Nanobody substitutions against a DUF4272 domain-containing protein

The surface covered by this nanobody was a mostly helical patch on a DUF4272 domain-containing protein from the Terrabacteria group. It presented a tryptophan, a leucine and small alanines, bordered by charged side chains.

The target sequence, possibly one domain of the full protein: MIASTQTRLKQHGLEVESLPEVEEIFPIQFREPIELARRTLALHALLGVIFHPQPKEVSEWLSAENFLHELTDRERWAFSITELPEEEMLWKQAAMQTNLLTWRAESLYVLLWASGEISSLLGPDERMEGSLIAECLPALGEPVQPFIQKAEMRPRREILAELHYYFVLNHIAEEIYEQSGESIDGLEPMVVGERLYALHWIACAGQSKWDADEE

The starting nanobody: QVQLVETGGGLVQAGGSLRLSCVASGGESIIFGMGWFRQAPGKERDFVAGILEENIKTYYQDSVKGRFTISRDNAKNTVYLQMNSLKPEDTAVYYCKADVGGSSRDSDVFDVWGRGTLVTVSS

Co-folded model of the target and the binder:
């Protein structure tokens, strides 16, 4: 997988002669497929409360599915707008649509890929689009159990290859920015960062907890 | 650091008008939206009106719709609340609020509040 990462970095004009193995970088411990499915649904619901015209319906859906306990404290903060008077709720929701939490769409995209729902990932030079994932997720108000019960994970080797690539890419992009203030052409730091975040969470369960802010 | 200063409060008779101003200054933080809240004695702080930075869309509590208008002057970094047809129940301290991003991280959005300006509506 070092050779694969080197080849993909060349597509961005980056030459790297020596890289550690992924197992030398990370203490590998994979999450179970059911954990991926539950996290995927939580992110689906989070983006739902941010973008759905009737955000209270998203909260009601999660309650009806007994799914509220899957939300992190940050996600519960986002859902707290559904407890406000309607006009204040809509004002806060609209403000949230420009918030950095919306970038979780890229993490959701990786989780769906890792679950086998999506066959291939776009390059880090392309943002995911809702059309890529819409058919993979339960519609608002649909039961979540079929999605959870069919939980799968693609081969661990494939997930580790992406983790290695995104880690190295992110590290190099950060070094270039720190040294020169420049970015790698065509790369969006938030896309790279959010995909890496999800990959790390999947493969490094002993080191990672979703929305653990350390401080 | 963003600071908010409200002006324009005072004493007015029922049926009268006031215009509140809120000037935002300081910092390089991104302001996502601005709004007005009010707190009557012994009550919780209550939403009055909100405006978004990007699309100038406005939001109003039902009790003030048609009487109050929130507006924005981006050149002066100022948000206004035009209050018409004032009623004694509009008596409160009015607070300006901004939703502020401190950095590009998704956990850095927080509220900044002004000191408040008193509006008293006599019958």
């Amino acid at each position: 997988m070092i050779a694969s990462t080197q080849t993909r970095l060349k597509q961005h004009g980056l030459e790297v002669e020596s890289l550690p193995e992924v197992e030398e970088i990370f203490p590998i411990q994979f999450r179970e497929p059911i954990e991926l499915a539950r996290r995927t649904l939580a992110l689906h619901a989070l983006l739902g409360v941010i973008f759905h015209p009737q955000p209270k319906e998203v909260s009601e859906w999660l309650s009806a599915e007994n799914f509220l306990h899957e939300l992190t404290d940050r996600e519960r903060w986002a859902f707290s707008i559904t407890e406000l008077p309607e006009e204040e709720m809509l004002w806060k929701q609209a403000a949230m649509q420009t918030n950095l939490l919306t970038w979780r769409a890229e993490s959701l995209y990786v989780l769906l890929w890792a679950s086998g729902e999506i066959s291939s990932l776009l390059g880090p030079d392309e943002r995911m689009e809702g059309s890529l994932i819409a058919e993979c997720l339960p519609a608002l108000g649909e039961p979540v159990q079929p999605f959870i019960q069919k939980a799968e994970m693609r081969p661990r080797r494939e997930i580790l290859a992406e983790l290695h690539y995104y880690f190295v890419l992110n590290h190099i992009a950060e070094e270039i920015y720190e040294q020169s203030g420049e970015s790698i052409d065509g790369l969006e730091p938030m896309v790279v960062g959010e995909r890496l975040y999800a990959l790390h969470w999947i493969a490094c369960a002993g080191q990672s907890k979703w929305d653990a802010d350390e401080e | 650091q963003v600071q908010l200063v409200e002006t324009g409060g005072g004493l007015v008779q029922a049926g009268g008008s006031l215009r509140l101003s809120c000037v935002a200054s300081g910092g390089e933080s991104i302001i996502f939206g601005m709004g007005w809240f009010r707190q009557a004695p012994g009550k919780e702080r209550d939403f009055v009106a909100g405006i978004l930075e990007e699309n100038i869309k406005t939001y109003y509590q039902d009790s003030v719709k048609g009487r109050f208008t929130i507006s924005r002057d981006n050149a002066k970094n100022t948000v206004y609340l035009q209050m018409n047809s004032l009623k004694p129940e509009d008596t409160a301290v009015y607070y300006c609020k901004a939703d502020v991003g401190g950095s590009s991280r998704d956990s850095d959005v927080f509220d900044v509040w002004g000191r408040g300006t008193l509006v008293t509506v006599s019958s």

All structures and outcomes here came from computation, not from experiments. Numbering runs sequentially along each chain and follows no antibody scheme. Residues belong to the nanobody unless identified as the target's.

At the start, framework residues Phe37 and Phe47 lay against target Glu88 and Trp91, while Lys65 and the backbone of Tyr60 engaged target Glu87. In CDR2, Tyr59 covered target Leu90 and Trp91, Leu52 met target Ala94 and Ala95, and Glu54 touched target Thr98. In CDR3, Asp111 formed a salt bridge with target Lys92. Each variant was built on and compared with the best design so far, called the template.

1. Asp106Ser left computed binding essentially unchanged, and the template stayed. Both side chains at this CDR3 position only grazed target Leu100, so removing the charge cost no obvious interaction. Elsewhere, Phe32 settled against target Thr98.

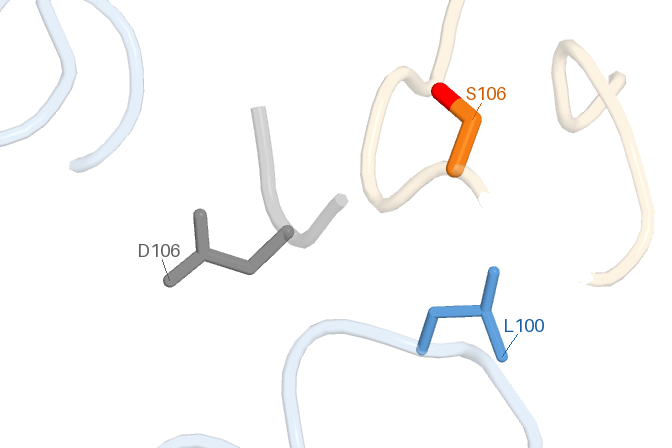
Asp106Ser near target Leu100, with the old binder overlaid on the new pose, the old side chain gray, the new one orange and target residues blue. Throughout, dashed lines are the polar contacts of just the one model drawn; the text counts only contacts that most of the models share.

2. Phe32Pro raised computed binding and entered the template. The CDR1 phenylalanine had hardly reached target Thr98, whereas proline rested against target Ala95. Its compact ring may have suited that small helical residue, or restrained the loop in a useful shape.

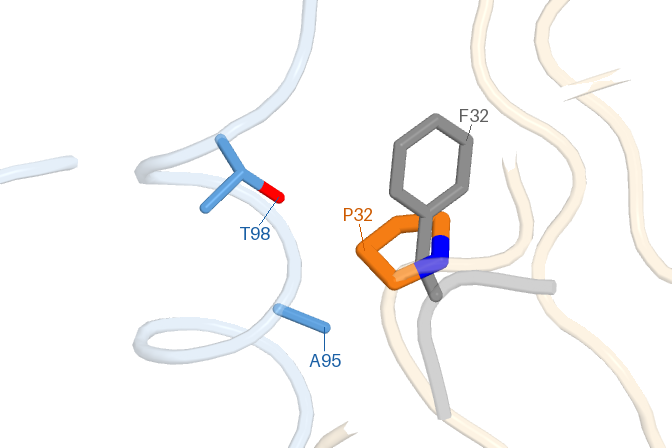
Phe32Pro beside target Ala95 and Thr98.

3. With Pro32Ile, Gly35Trp, Gly50Met and Ser103Ile together, computed binding fell sharply, and the set was discarded. No reliable complex was predicted. In the template, Pro32 met target Ala95, Ser103 skimmed target Leu100, and both glycines lay at the edge of target Trp91. Crowding around that tryptophan was plausible, but no single substitution could be blamed.

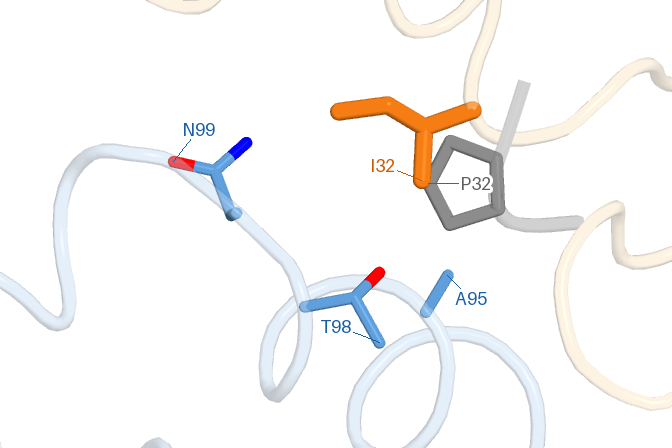
Pro32Ile with target Ala95, Thr98 and Asn99.

4. Asp111Glu made no real difference to computed binding and was not kept. The longer side chain preserved the salt bridge to target Lys92, suggesting that either acid could reach this flexible partner.

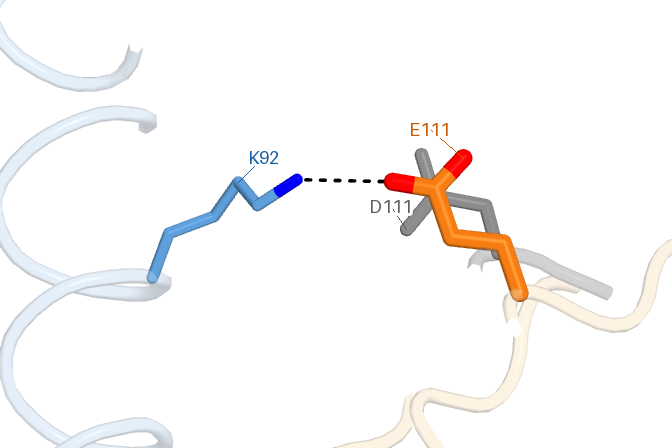
Asp111Glu next to target Lys92.

5. After Ser104Thr, computed binding held level, so serine stayed. Threonine retained the hydrogen bond to target Glu194, added packing against target Leu101, Arg104 and Glu194, and made a backbone hydrogen bond to that arginine. Asp106 also gained a backbone hydrogen bond to target Arg74. Why these additions brought no benefit was unclear.

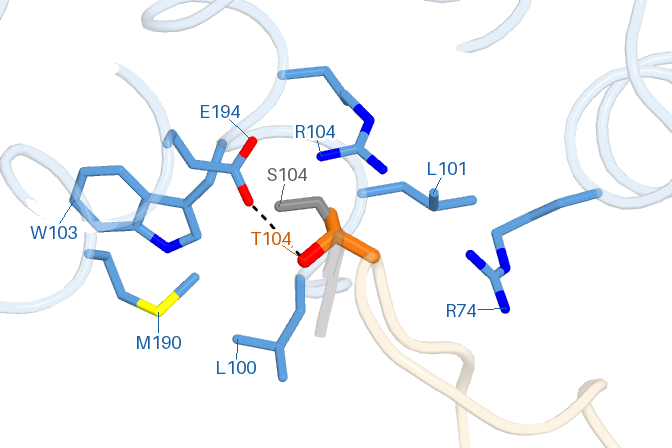
Ser104Thr among target Leu101, Arg104 and Glu194.

6. Ser103Leu gave about the same computed binding and was set aside. Like serine, leucine only brushed target Leu100, so it probably buried little extra surface. The surrounding contacts shifted: Asp99 replaced Val109 against target Trp77, and Gly101 and Ser107 gained backbone hydrogen bonds to target Arg74.

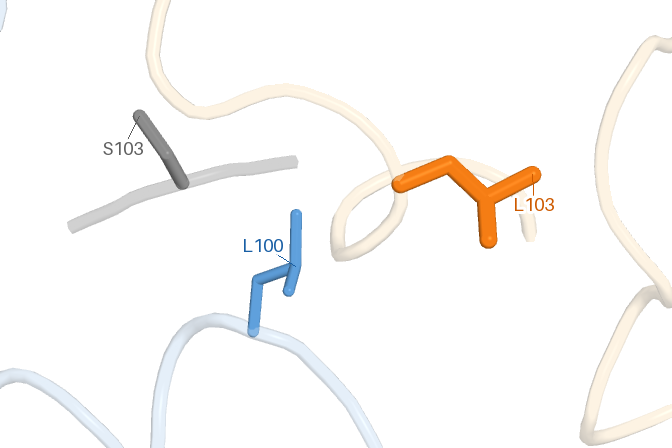
Ser103Leu near target Leu100, with the old binder overlaid on the new pose.

7. Gly33Phe lowered computed binding, and glycine was retained. Where this CDR1 glycine had scarcely met target Trp91 and Ala95, the ring lay across target Ala94, Ala95 and Thr98. Leu52 lost its contact with target Ala95, so phenylalanine may have competed for surface that was already well covered.

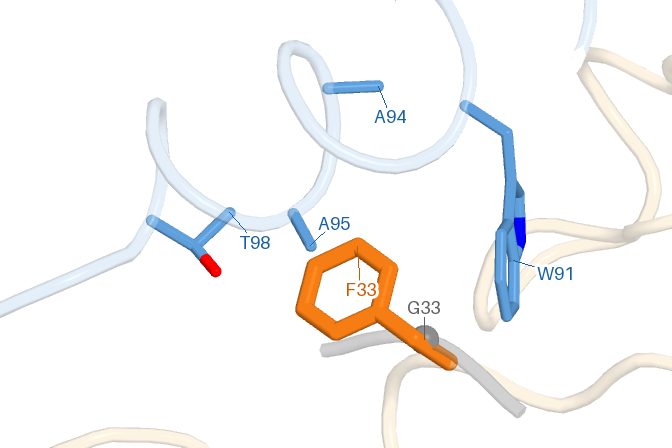
Gly33Phe with target Trp91, Ala94, Ala95 and Thr98.

8. Gly102Lys and Ser107Arg sent computed binding up, and both joined the template. Ser107 had hydrogen-bonded to target Arg74. Arginine stretched along target Arg74, Leu100 and Leu101, made a backbone hydrogen bond to target Asn99 and formed a salt bridge with target Glu194, despite the nearby positive charge of target Arg104. Asp99 also paired with target Lys92. Lys102 found no consistent partner, where glycine had skimmed target Asn99 and Leu100. Arginine, with its nonpolar stem and charged tip, looked the likelier contributor, although it was not tested alone.

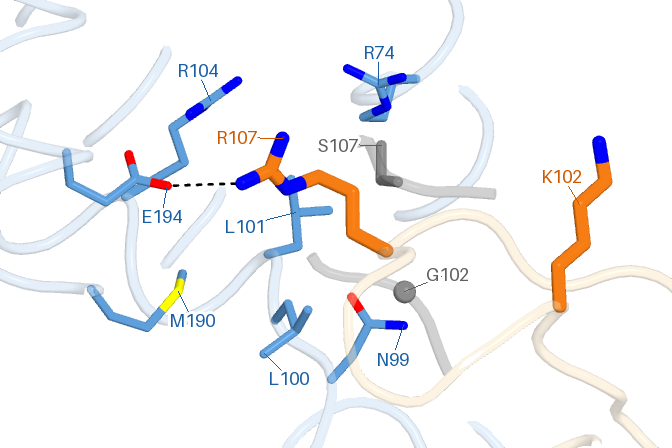
Ser107Arg and Gly102Lys with target Arg74, Asn99, Leu100, Leu101 and Glu194.

9. Combining Pro32Met, Gly50Leu, Leu52Ile and Ser104Thr drove computed binding far down, and none was carried forward. The complex could not be modelled with confidence. Ser104Thr had been tolerated on an earlier template, which pointed toward the other changes, near target Trp91, Ala94 and Ala95. As in variant 3, both Pro32 and Gly50 had been replaced, leaving their effects entangled.

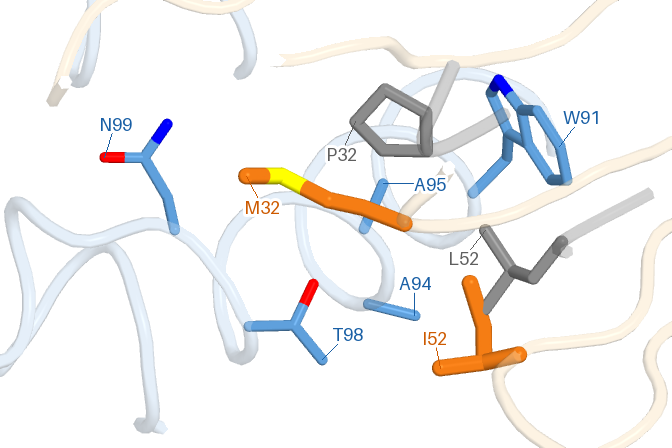
Leu52Ile and Pro32Met near target Trp91, Ala94, Ala95 and Thr98.

10. With Pro32Lys, Leu52Ile, Asp99Leu and Val109Glu, computed binding rose, making this the template. Lys32 lay against target Ala95 and hydrogen-bonded to the side chain and backbone of target Thr98. Ile52 kept the alanine contacts and added target Trp91. Leu99 traded the salt bridge with target Lys92 for packing against target Trp91, Lys92 and Ala95, while Glu109 stayed on target Trp77 and reached target Asn99. Lys97 also met target Trp91, though Lys65 lost its salt bridge to target Glu87. Fuller burial of the tryptophan could explain the gain, but the credit belonged to the set.

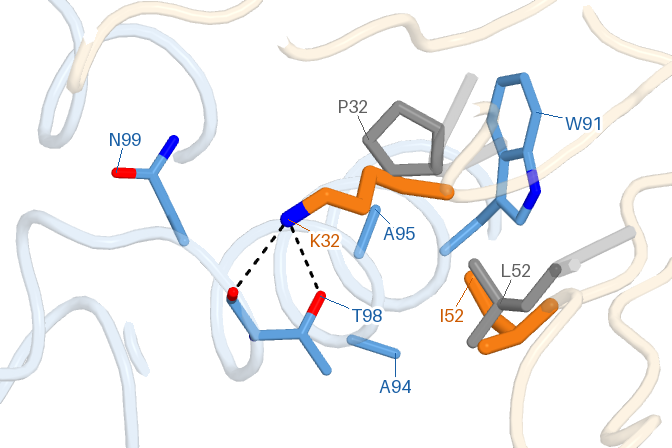
Leu52Ile and Pro32Lys near target Trp91, Ala94, Ala95 and Thr98.

11. Gly35Ala, Ile52Phe, Ser104Gly and Arg105Met brought computed binding down and were dropped. Ala35 gained contact with target Trp91, but Phe52 left it, lying on target Ala94, Ala95 and Thr98. Lys32 lost its hydrogen bond to that threonine's backbone, and positions 104 and 105 remained peripheral. As in variant 7, an aromatic ring over the alanines may have disturbed a neighbor, though it was not isolated here.

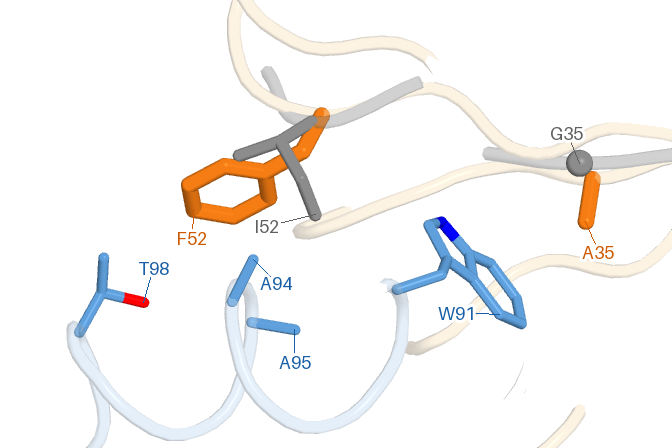
Ile52Phe and Gly35Ala with target Trp91, Ala94, Ala95 and Thr98.

12. Gly50Asp with Leu99Phe caused a steep drop in computed binding, so the template stood. There was no dependable model to inspect. A charge beside target Trp91 could have been costly to bury, or phenylalanine too bulky for leucine's place against target Trp91, Lys92 and Ala95.

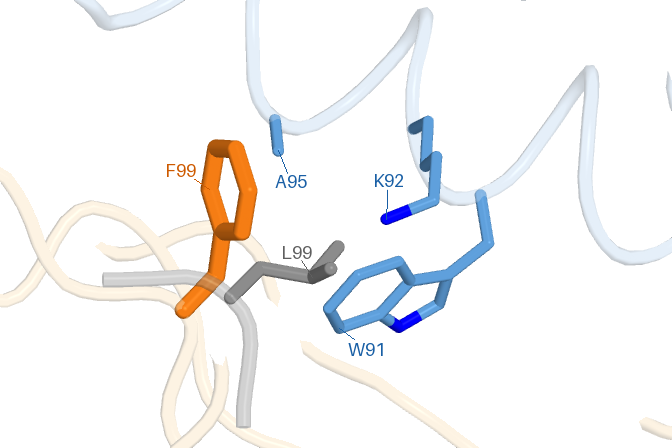
Leu99Phe beside target Trp91, Lys92 and Ala95.

13. For Tyr59Leu plus Asp108Thr, computed binding was about even, and neither was adopted. Leucine covered target Leu90 and Trp91 as tyrosine had, while Thr108 exchanged a salt bridge with target Arg74 for contact with target Trp77. Lys97 gained a salt bridge to target Glu88, but hydrogen bonds from Lys32 and Tyr60 were lost, and like charges approached target Glu87 and Arg74. The gains and losses may have cancelled.

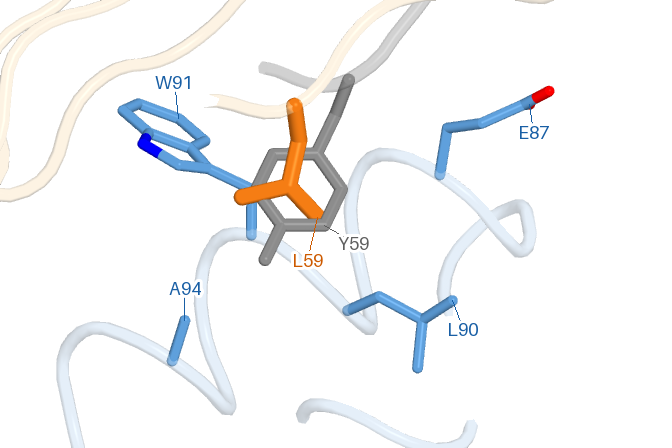
Tyr59Leu with target Glu87, Leu90, Trp91 and Ala94.

14. Ser104Val and Arg107Tyr cut computed binding severely and were rejected. No trustworthy pose emerged. In the template, Ser104 only grazed target Leu100, whereas Arg107 lay along target Leu100 and Leu101 and formed salt bridges with target Glu194 and Glu214. Neutral tyrosine could not replace those bridges, which seemed the likelier cause, although valine may have contributed.

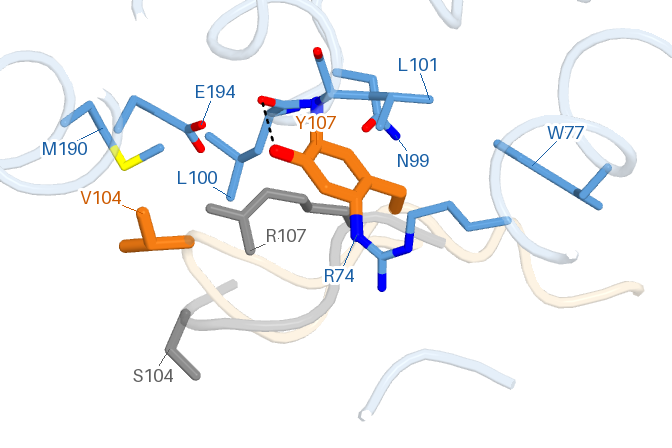
Arg107Tyr and Ser104Val with target Asn99, Leu100, Leu101 and Glu194.

15. When Met34Leu accompanied Gly50Tyr, computed binding plunged, and the template was retained. Both original residues had made only marginal contact with target Trp91, and the variant could not be placed reliably. Methionine to leucine is a conservative change, so suspicion fell on the large ring at position 50.

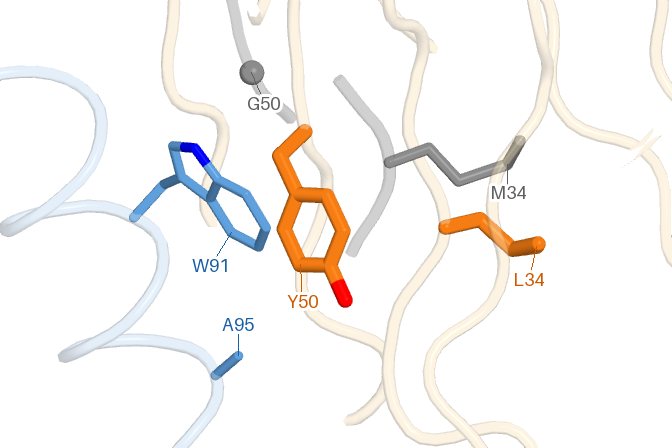
Gly50Tyr and Met34Leu near target Trp91 and Ala95.

16. Gly50Arg alone took computed binding far down and was discarded. Again no convincing complex formed, but this time one substitution was responsible. Since aliphatic, acidic and aromatic replacements had accompanied the same collapse, size seemed a better explanation than charge. Gly50 probably left the room that target Trp91 needed.

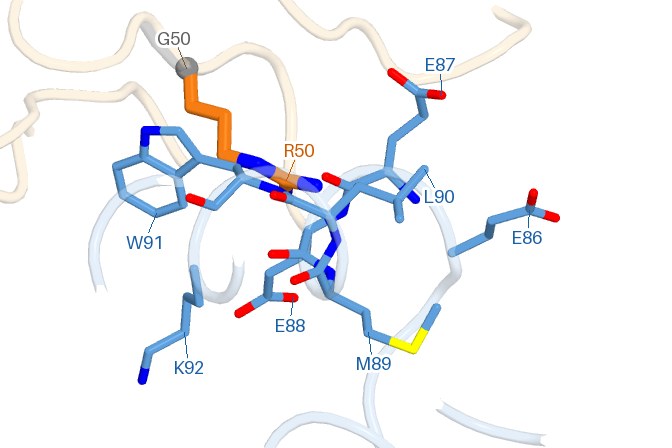
Gly50Arg overlaid on the template's pose, with target Glu87, Glu88, Leu90 and Trp91.

17. Met34Thr had no appreciable effect on computed binding, and methionine stayed. Both residues hardly touched target Trp91, consistent with a position that usually faces the nanobody's own core.

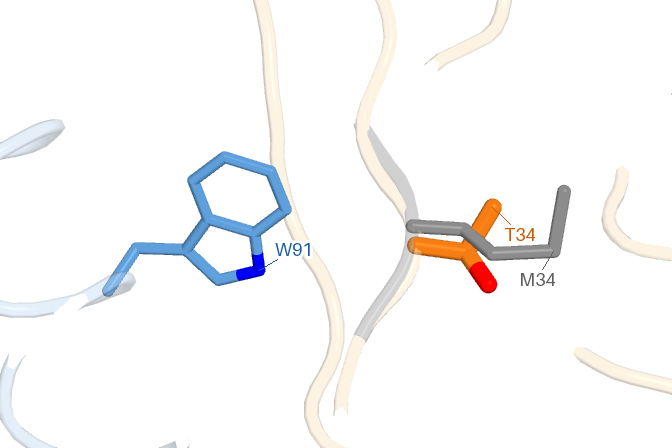
Met34Thr near target Trp91.

18. Asp106Ser, on the current template, increased computed binding and was kept. Asp106 now sat close to target Glu215, and serine, which only brushed target Leu100, presumably relieved the repulsion between the acids. That pairing had been absent in variant 1, which could explain why the same substitution made no difference there.

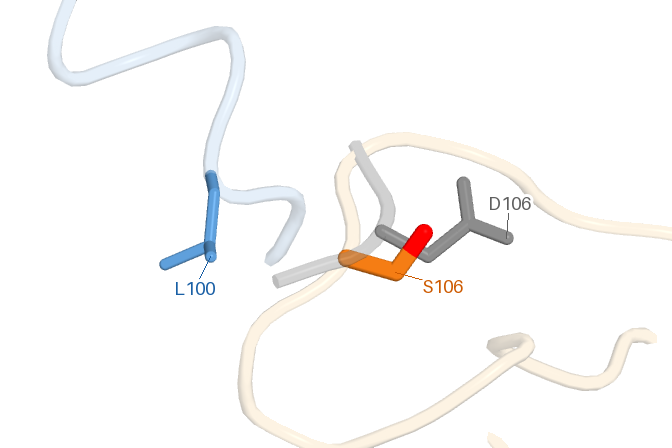
Asp106Ser beside target Leu100.

Variant 18 was the best design overall, with a confidently modelled interface and computed binding far above the start. It carried Phe32Lys, Leu52Ile, Asp99Leu, Gly102Lys, Asp106Ser, Ser107Arg and Val109Glu.

Its sequence: QVQLVETGGGLVQAGGSLRLSCVASGGESIIKGMGWFRQAPGKERDFVAGIIEENIKTYYQDSVKGRFTISRDNAKNTVYLQMNSLKPEDTAVYYCKALVGKSSRSRDEFDVWGRGTLVTVSS

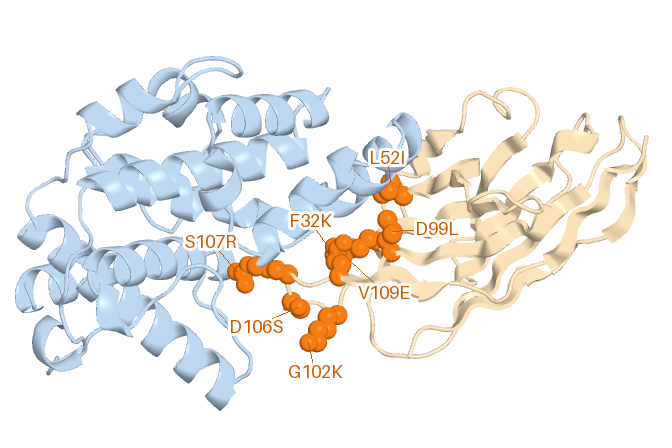
The whole final complex, with the target pale blue, the nanobody pale orange and side chains that differ from the start as orange spheres.

The predictions favored a largely hydrophobic cradle for target Trp91, built from aromatic Phe37, Phe47 and Tyr59 and aliphatic Ile52 and Leu99, with Gly50 apparently leaving space for the ring. Around it they favored polar partners: Lys32 for the backbone of target Thr98, Glu109 for target Asn99, and an acid at position 111 for target Lys92. At the neighboring patch, long, positive Arg107 crossed target Leu100 and Leu101 to reach target Glu194 and Glu214. In the final model, Lys102 also paired with target Glu215, and Asp108 with target Arg74.

The predictions argued against a side chain at position 50, a bulky ring at 33, and an acid at 106 once it lay near target Glu215. With less certainty, because other substitutions came along, they also disfavored aromatic residues at 52, 99 and 107.